# Mutating a minibinder against a Micrococcales acyl-CoA thioester hydrolase

The target is an acyl-CoA thioester hydrolase from Micrococcales, possibly one domain of it.

Target sequence: MSDHPSSSSRFTAKIGLRWGDMDAYGHVNNVQYHRLLEEARIRAFSHWFHASGSERMLRSGVLLARQEIEFLSQLTYRPEPVSIEMWITRIGGASWEMAYDIGDPDSETVYARAESTLVAFDTAAQRPRKLGEDERSALRAYLGEPAAMRRRR

Starting minibinder: GAIPHLLVYQSDEVGFTILVIVVDEDGKVTAFVIDLDDDDRDFIDAELIFSEGNIHKFRFRDKDGDLFVITVTVFDDGTIAATVELESRN

Predicted structure:
């Protein structure tokens, strides 16, 4: 069923929690969710762009323009990793948007839901960079519905 | 080195937009516009039209032909502020 053409692929990264990510109440500190999302998207980019020049994308630079996170369930320390499921929600000329669900590997529990807007950037030239067709094609394979955020504008 | 600043800007006139403002070590400022409502265009290299002291102004034309001015203020602590104003409609 999930392999049918009518549904998009999603990429899942398993990211370990750190004891130092916890706040005084034993929950993952809200600021650490940004670190978890960043680590996850780097793995997604490595996977998505490996055959199509992922090293160029990582070396050229990617800037985060916007990130929105909704916290749905409390996440506490455990030795088992969380699963961060990722997909693409929009592809522009020099930018793209992606969605994330942070949950358990073998469960329907979702701890947090997020969206990001990213800009391809040439760090050497200090300007935005156009996405190549190979990069656009790689992202298109993961194009899906926007995250079910509580409020949308 | 040079420092990129990304500002998300939204209004009825300009739509949903990312301003990419780069300030280099010499204080030179460049500006780029990414129209999030236009998947076909890459980005716009905004034209510098005024630069005195810490104030820099740039002009760009959106996909509808409307003309806009970006005003960038660079503060001593390295932060910036930017505004976008409609100059003329197509």
């Amino acid at each position: 069923m999930s392999d049918h053409p009518s549904s998009s692929s999603r990429f899942t990264a398993k990211i370990g929690l750190r004891w130092g990510d916890m706040d005084a109440y034993g929950h993952v500190n809200n600021v650490q969710y940004h670190r978890l999302l960043e680590e996850a998207r780097i793995r997604a980019f490595s996977h998505w762009f490996h055959a199509s020049g992922s090293e160029r994308m990582l070396r050229s630079g990617v800037l985060l323009a916007r990130q929105e996170i909704e916290f749905l369930s409390q996440l506490t320390y455990r030795p088992e990793p969380v699963s961060i499921e990722m997909w693409i929600t929009r592809i522009g000329g020099a930018s793209w948007e992606m969605a994330y669900d942070i949950g358990d590997p073998d469960s329907e529990t979702v701890y947090a839901r997020a969206e990001s807007t990213l800009v391809a950037f040439d760090t050497a030239a200090q300007r935005p960079r156009k996405l190549g067709e190979d990069e656009r094609s790689a992202l298109r394979a993961y194009l899906g519905e926007p995250a079910a955020m509580r409020r949308r504008r | 080195g040079a420092i990129p600043h990304l500002l998300v800007y939204q209004s009825d006139e300009v739509g949903f937009t990312i301003l990419v403002i780069v300030v280099d070590e010499d204080g030179k400022v460049t500006a780029f516009v990414i129209d999030l409502d236009d998947d076909d265009r890459d980005f716009i290299d905004a034209e510098l039209i005024f630069s005195e002291g810490n104030i820099h102004k740039f002009r760009f034309r959106d996909k509808d032909g409307d003309l806009f001015v970006i005003t960038v203020t660079v503060f001593d602590d390295g932060t910036i502020a930017a505004t976008v104003e409609l100059e003329s409609r197509n």

All structures and binding effects here are computational predictions, with no experimental measurements behind them.

1. D39V with D42W is predicted to diminish binding relative to the starting design, our running best. Both loop aspartates form salt bridges, Asp39 with the target's Arg90 and Asp42 with its Lys130. Val39 only grazes Arg90, and Trp42 lies against the target's Gly93, Ala94 and Lys130. The added surface apparently cannot repay the lost charge pairing.

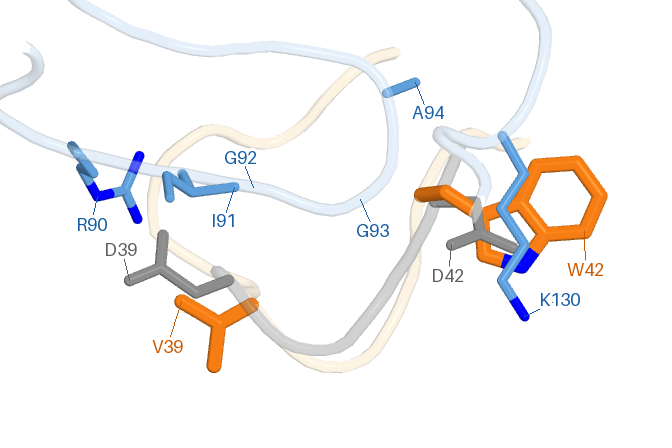
D42W and D39V near the target's Arg90, Gly93, Ala94 and Lys130, with old side chains gray, new ones orange and target residues blue. Each close-up shows one of several predicted models, with close polar atoms joined by dashes; a bond that most other predictions lack is treated as absent in the text.

2. Combining I18F, F32Y, L36V and T73F is predicted to destabilize the complex severely. In the running best, Ile18 meets the target's Ala65, Phe32 its Arg127 and Pro128, and Leu36 its Thr117, while Thr73 has no lasting contact. The mutant cannot be placed reliably, so there are no new contacts to interpret.

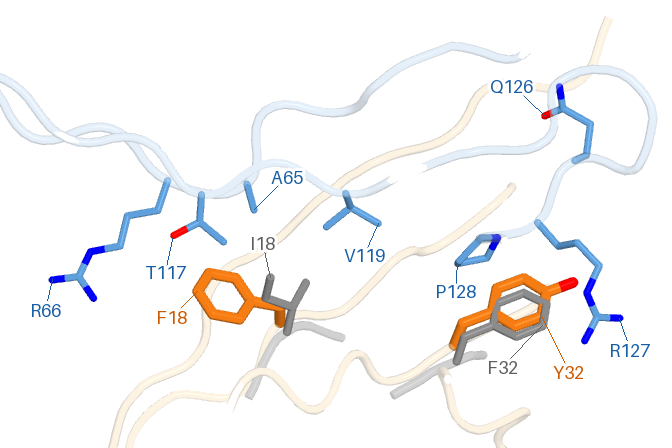
F32Y and I18F, with the target's Ala65, Arg127 and Pro128.

3. The I34R and R41L mutant is predicted to diminish binding sharply. Ile34, on the binder's third strand, rests on the target's Val119. Arginine trades that hydrophobic contact for a hydrogen bond to the target's Ser95 and brings a positive charge near its Arg90, a likely source of repulsion. Binder position 41 just brushes the target's Gly93 either way.

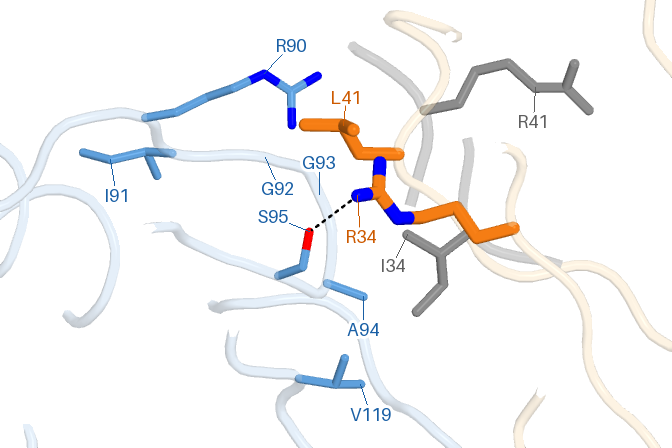
I34R and R41L beside the target's Arg90, Gly93, Ser95 and Val119.

4. Q10E plus I34A is predicted to destabilize the complex greatly. Glu10 gives up only a faint contact with the target's Arg153, but Ala34 no longer reaches its Val119, probably leaving a gap. The binder's Ile18, Asp42 and Phe43 also lose packing, and its Arg41 moves against the like-charged Arg90 of the target.

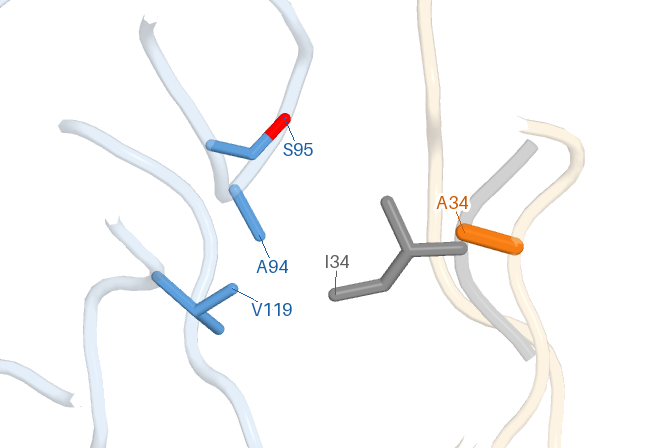
I34A, with the target's Ala94, Ser95 and Val119.

5. Together, L6M, V8P, Q10E and I18V are predicted to boost binding, and this mutant becomes the running best. On the first strand, Met6 keeps leucine's contacts with the target's Leu63, Ala65 and Val119 and adds Phe121, while Pro8 settles against the target's Arg66. Val18 still covers Ala65, and Glu10 has no steady partner. Closer nonpolar packing may outweigh the loss of the binder's Asp42 salt bridge, though no mutation can be credited alone.

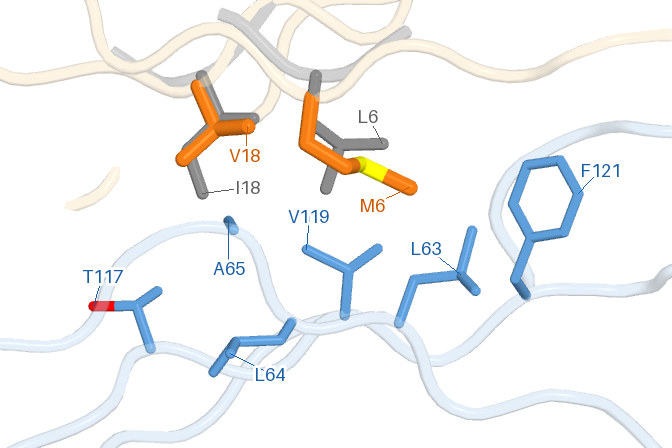
L6M and I18V facing the target's Leu63, Ala65, Val119 and Phe121.

6. F32L, I34L, D42E and D45F are predicted to destabilize the complex badly, and the mutant has no dependable binding mode. The running best uses these positions to pack against the target's Arg127, Pro128, Val119 and Lys130, and to pair Asp45 with Arg127. Reshaping the third strand's side chains while removing that charge may be too much at once.

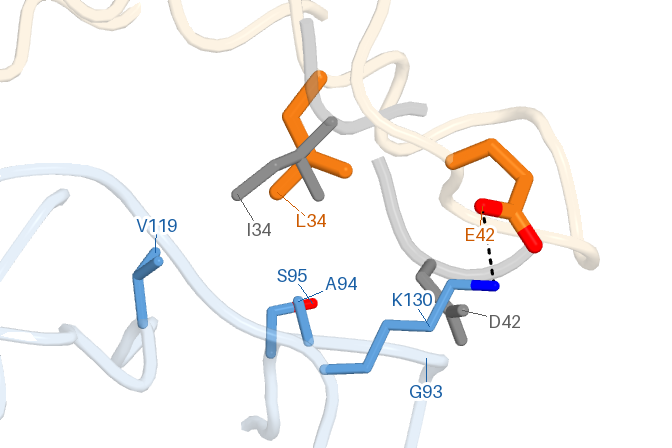
D42E and I34L near the target's Val119 and Lys130.

7. With V22H and F32H, the mutant is predicted to diminish binding drastically, and its position on the target is again uncertain. Val22 normally touches the target's Phe121 and Gln126, and Phe32 its Arg127 and Pro128. Polar imidazoles are plausibly poor substitutes for these hydrophobic side chains.

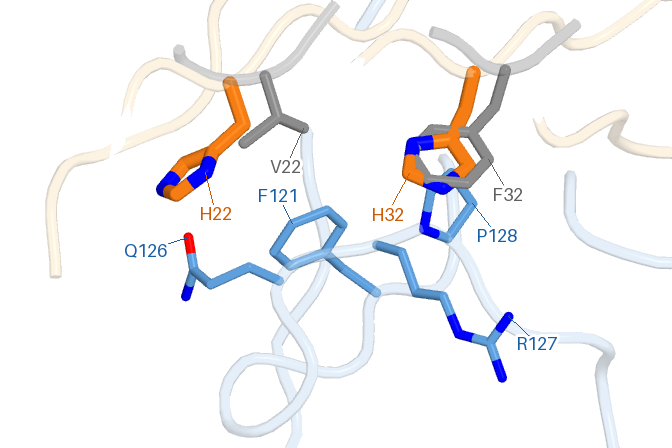
F32H and V22H, with the target's Phe121, Gln126, Arg127 and Pro128.

8. The mutant carrying E13D, F16V, V23F and L36P is predicted to destabilize the complex considerably. Binder positions 13 and 23 have no regular contact before or after, and Val16 loses only glancing ones. Pro36 leaves the target's Thr117, and the binder's Met6 leaves Phe121. New bonds to the target's Arg90, from the Pro36 backbone and the Asp37 side chain, seem not to compensate.

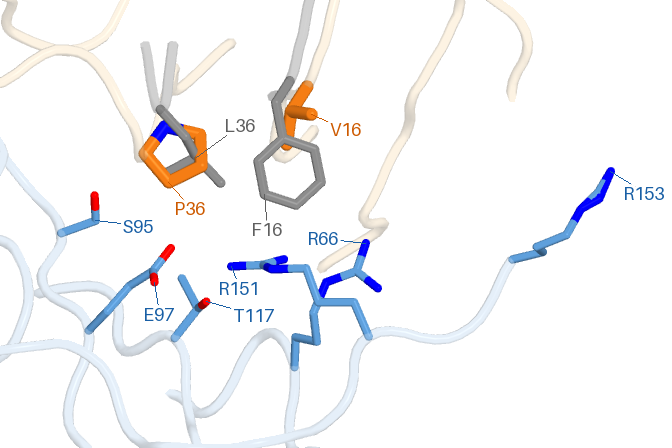
L36P and F16V among the target's Arg66, Thr117, Arg151 and Arg153.

9. V22I with L36Y is predicted to diminish binding. Ile22 holds the target's Phe121 but loses Gln126. Tyr36 stays on the target's Thr117, hydrogen bonds to it, and bonds to Arg90 through the backbone. However, the binder's Asp39 loses its salt bridge to Arg90 and Met6 loses Phe121, suggesting that the larger side chains unsettle their surroundings.

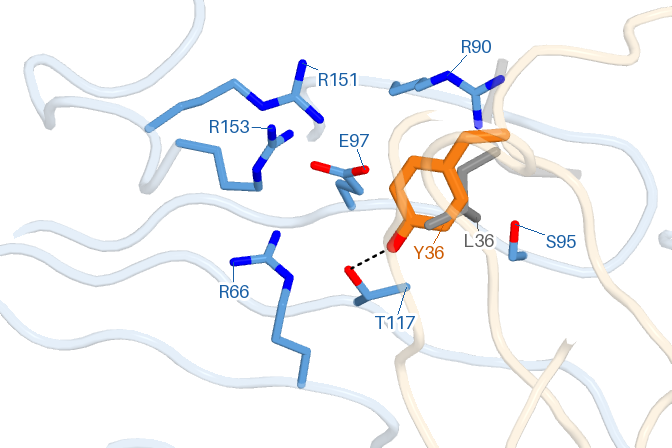
L36Y beside the target's Arg90, Ser95 and Thr117.

10. M6A and A81E are predicted to stabilize the complex, giving a new running best. Ala6 retains the target's Leu63 and Ala65 but releases Val119 and Phe121, and the binder's Val20 now meets Phe121. A small residue may let the second strand sit closer. Position 81 stays clear of the target, although an indirect effect of Glu81 remains possible.

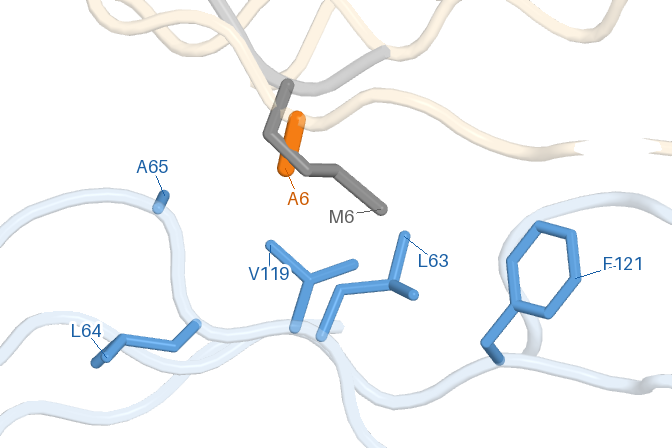
M6A opposite the target's Leu63, Ala65, Val119 and Phe121.

11. Pairing A6N with D37S is predicted to diminish binding steeply. Asn6 touches the same target residues, Leu63 and Ala65, but sets a polar amide against nonpolar side chains, which is probably costly. Position 37 has no stable contact in either form, though serine removes a negative charge from the loop. The binder's Val20 also loses the target's Phe121.

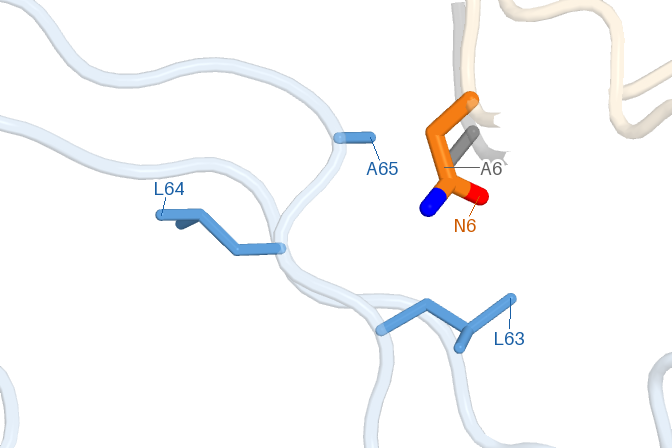
A6N next to the target's Leu63, Leu64 and Ala65.

12. P4A, F16V, I34A and D42E are jointly predicted to destabilize the complex heavily. Ala4 preserves proline's contacts with the target's Leu63 and Phe121, and Glu42 forms a salt bridge with its Lys130. Val16 loses the target's Arg153, and Ala34 again falls short of Val119, a loss shared with mutant 4 that makes it the leading suspect.

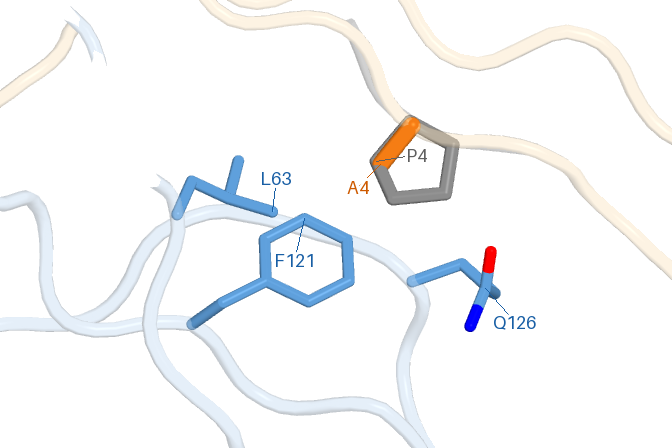
P4A, with the target's Leu63, Phe121 and Gln126.

13. F16P with T79S is predicted to leave binding about the same, so the running best stands. Pro16 gives up phenylalanine's contact with the target's Arg153, position 79 remains off the interface, and the binder's Leu36 picks up the target's Arg90. The Phe16 contact therefore looks dispensable.

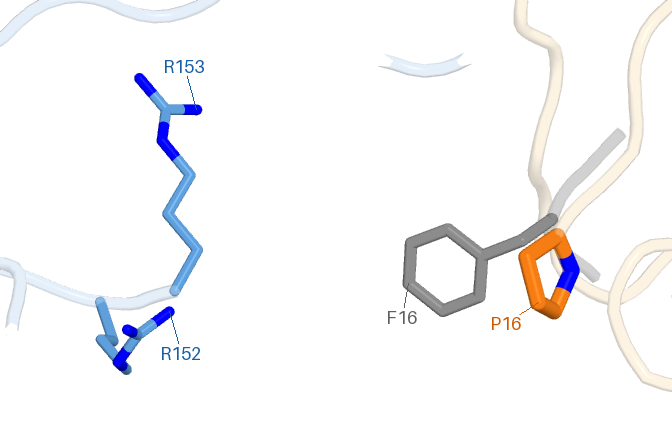
F16P near the target's Arg152 and Arg153.

14. Introducing A6F and L36A is predicted to diminish binding substantially. Phe6 extends to the target's Val119 and Phe121, but the binder's Pro4 loses Leu63, and Val20 and Val22 both lose Phe121. The rigid ring may prop the surfaces apart where a flexible methionine did not. Ala36 also abandons the target's Thr117, so either mutation could be responsible.

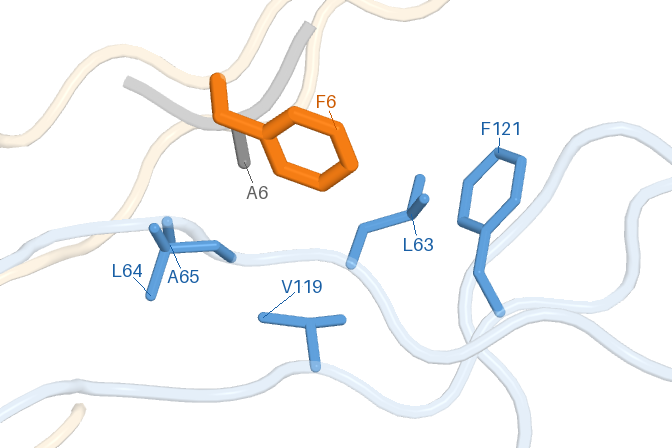
A6F against the target's Leu63, Ala65, Val119 and Phe121.

15. D42P and D45L are predicted to have little net effect on binding and are not carried forward. Pro42 keeps the target's Gly93 and Lys130 and adds Ala94. Leu45 forfeits the salt bridge to the target's Arg127, and the binder's Asp39 loses its own to Arg90. Extra packing by the binder's Val20 and Ile34 may offset these losses.

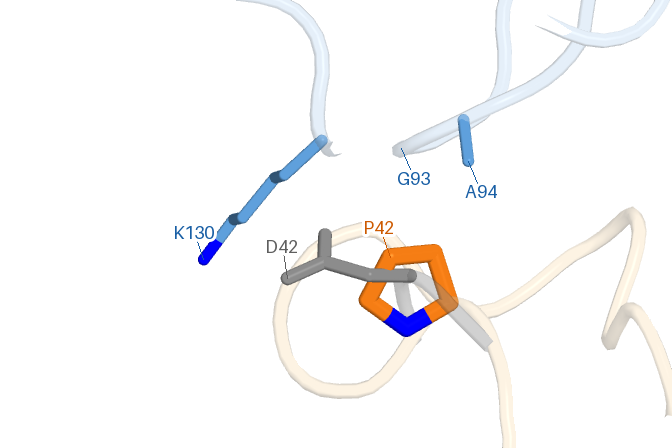
D42P alongside the target's Gly93, Ala94 and Lys130.

16. R41G with F43P is predicted to boost binding, and this mutant takes over as the running best. Pro43 keeps phenylalanine's contacts with the target's Pro128 and Arg129 and adds Ala94. Gly41 makes only light contact, but removes a positive charge from a loop facing basic residues. The binder's Ile34 gains the target's Ala94 and Pro128, and Val18 gains Val119, as though the trimmed loop lets the strands settle in.

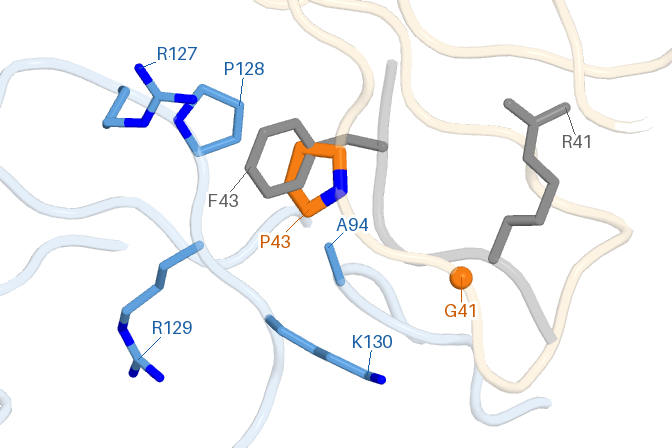
F43P and R41G by the target's Ala94, Pro128, Arg129 and Lys130.

17. V20W plus D38G is predicted to destabilize the complex strongly. Trp20 spreads beyond the target's Phe121 and Pro128 to Leu63, Val119 and Arg127, but the binder's Val18, Val22 and Ile34 each lose packing, which suggests crowding. Gly38 also lacks the backbone hydrogen bond that Asp38 makes with the target's Gly93.

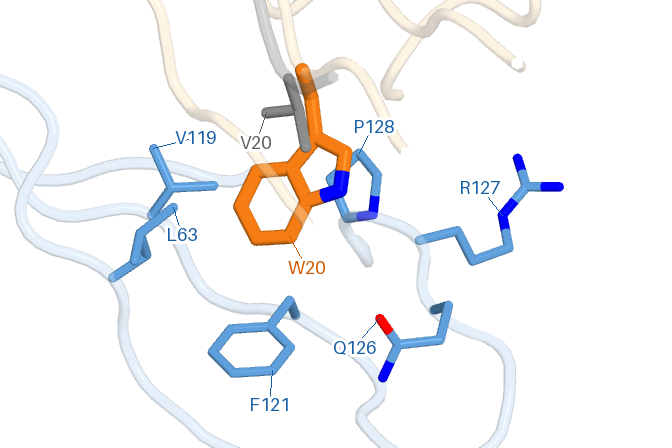
V20W amid the target's Leu63, Val119, Phe121, Arg127 and Pro128.

The best design overall is mutant 16, which carries L6A, V8P, Q10E, I18V, R41G, F43P and A81E. It is predicted to bind far better than the starting design, with a confidently modelled interface.

Final sequence: GAIPHALPYESDEVGFTVLVIVVDEDGKVTAFVIDLDDDDGDPIDAELIFSEGNIHKFRFRDKDGDLFVITVTVFDDGTIEATVELESRN

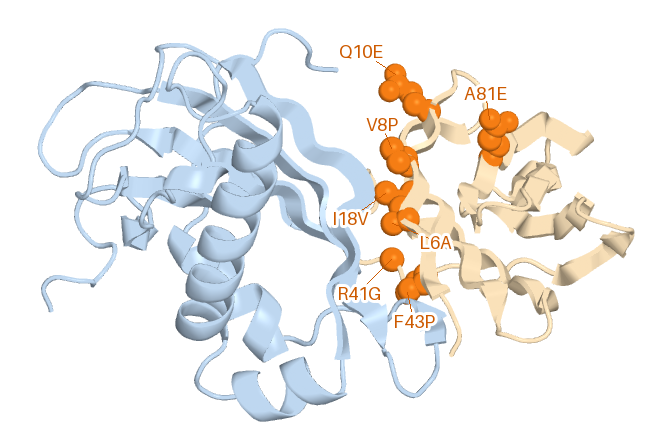
The final complex, with the target pale blue, the binder pale orange and side chains that differ from the start as orange spheres.

The predictions favor compact nonpolar side chains over the target's Leu63, Ala65, Val119, Phe121 and Pro128. The binder supplies Pro4, Ala6, Pro8, Val18, Val20 and Val22 on its first two strands, and Pro43 from a loop. Phe32 against the target's Arg127 and Pro128, Ile34 on Val119 and Leu36 on Thr117 look worth keeping: every mutant altering one of them fares worse, although always with other mutations present.

Around this patch, the predictions favor an acidic binder loop. In the final model, Asp37 and Asp39 pair with the target's Arg90, Asp40 with Arg136, Asp42 with Lys130 and Asp45 with Arg127, while the backbone at binder positions 38 and 39 bonds to the target's Gly93. Individual salt bridges appear negotiable when packing improves. The predictions argue against positive charge near the target's Arg90, polar groups on the hydrophobic patch, and large rings at binder positions 6 or 20, which seem to gain contacts at their neighbors' expense.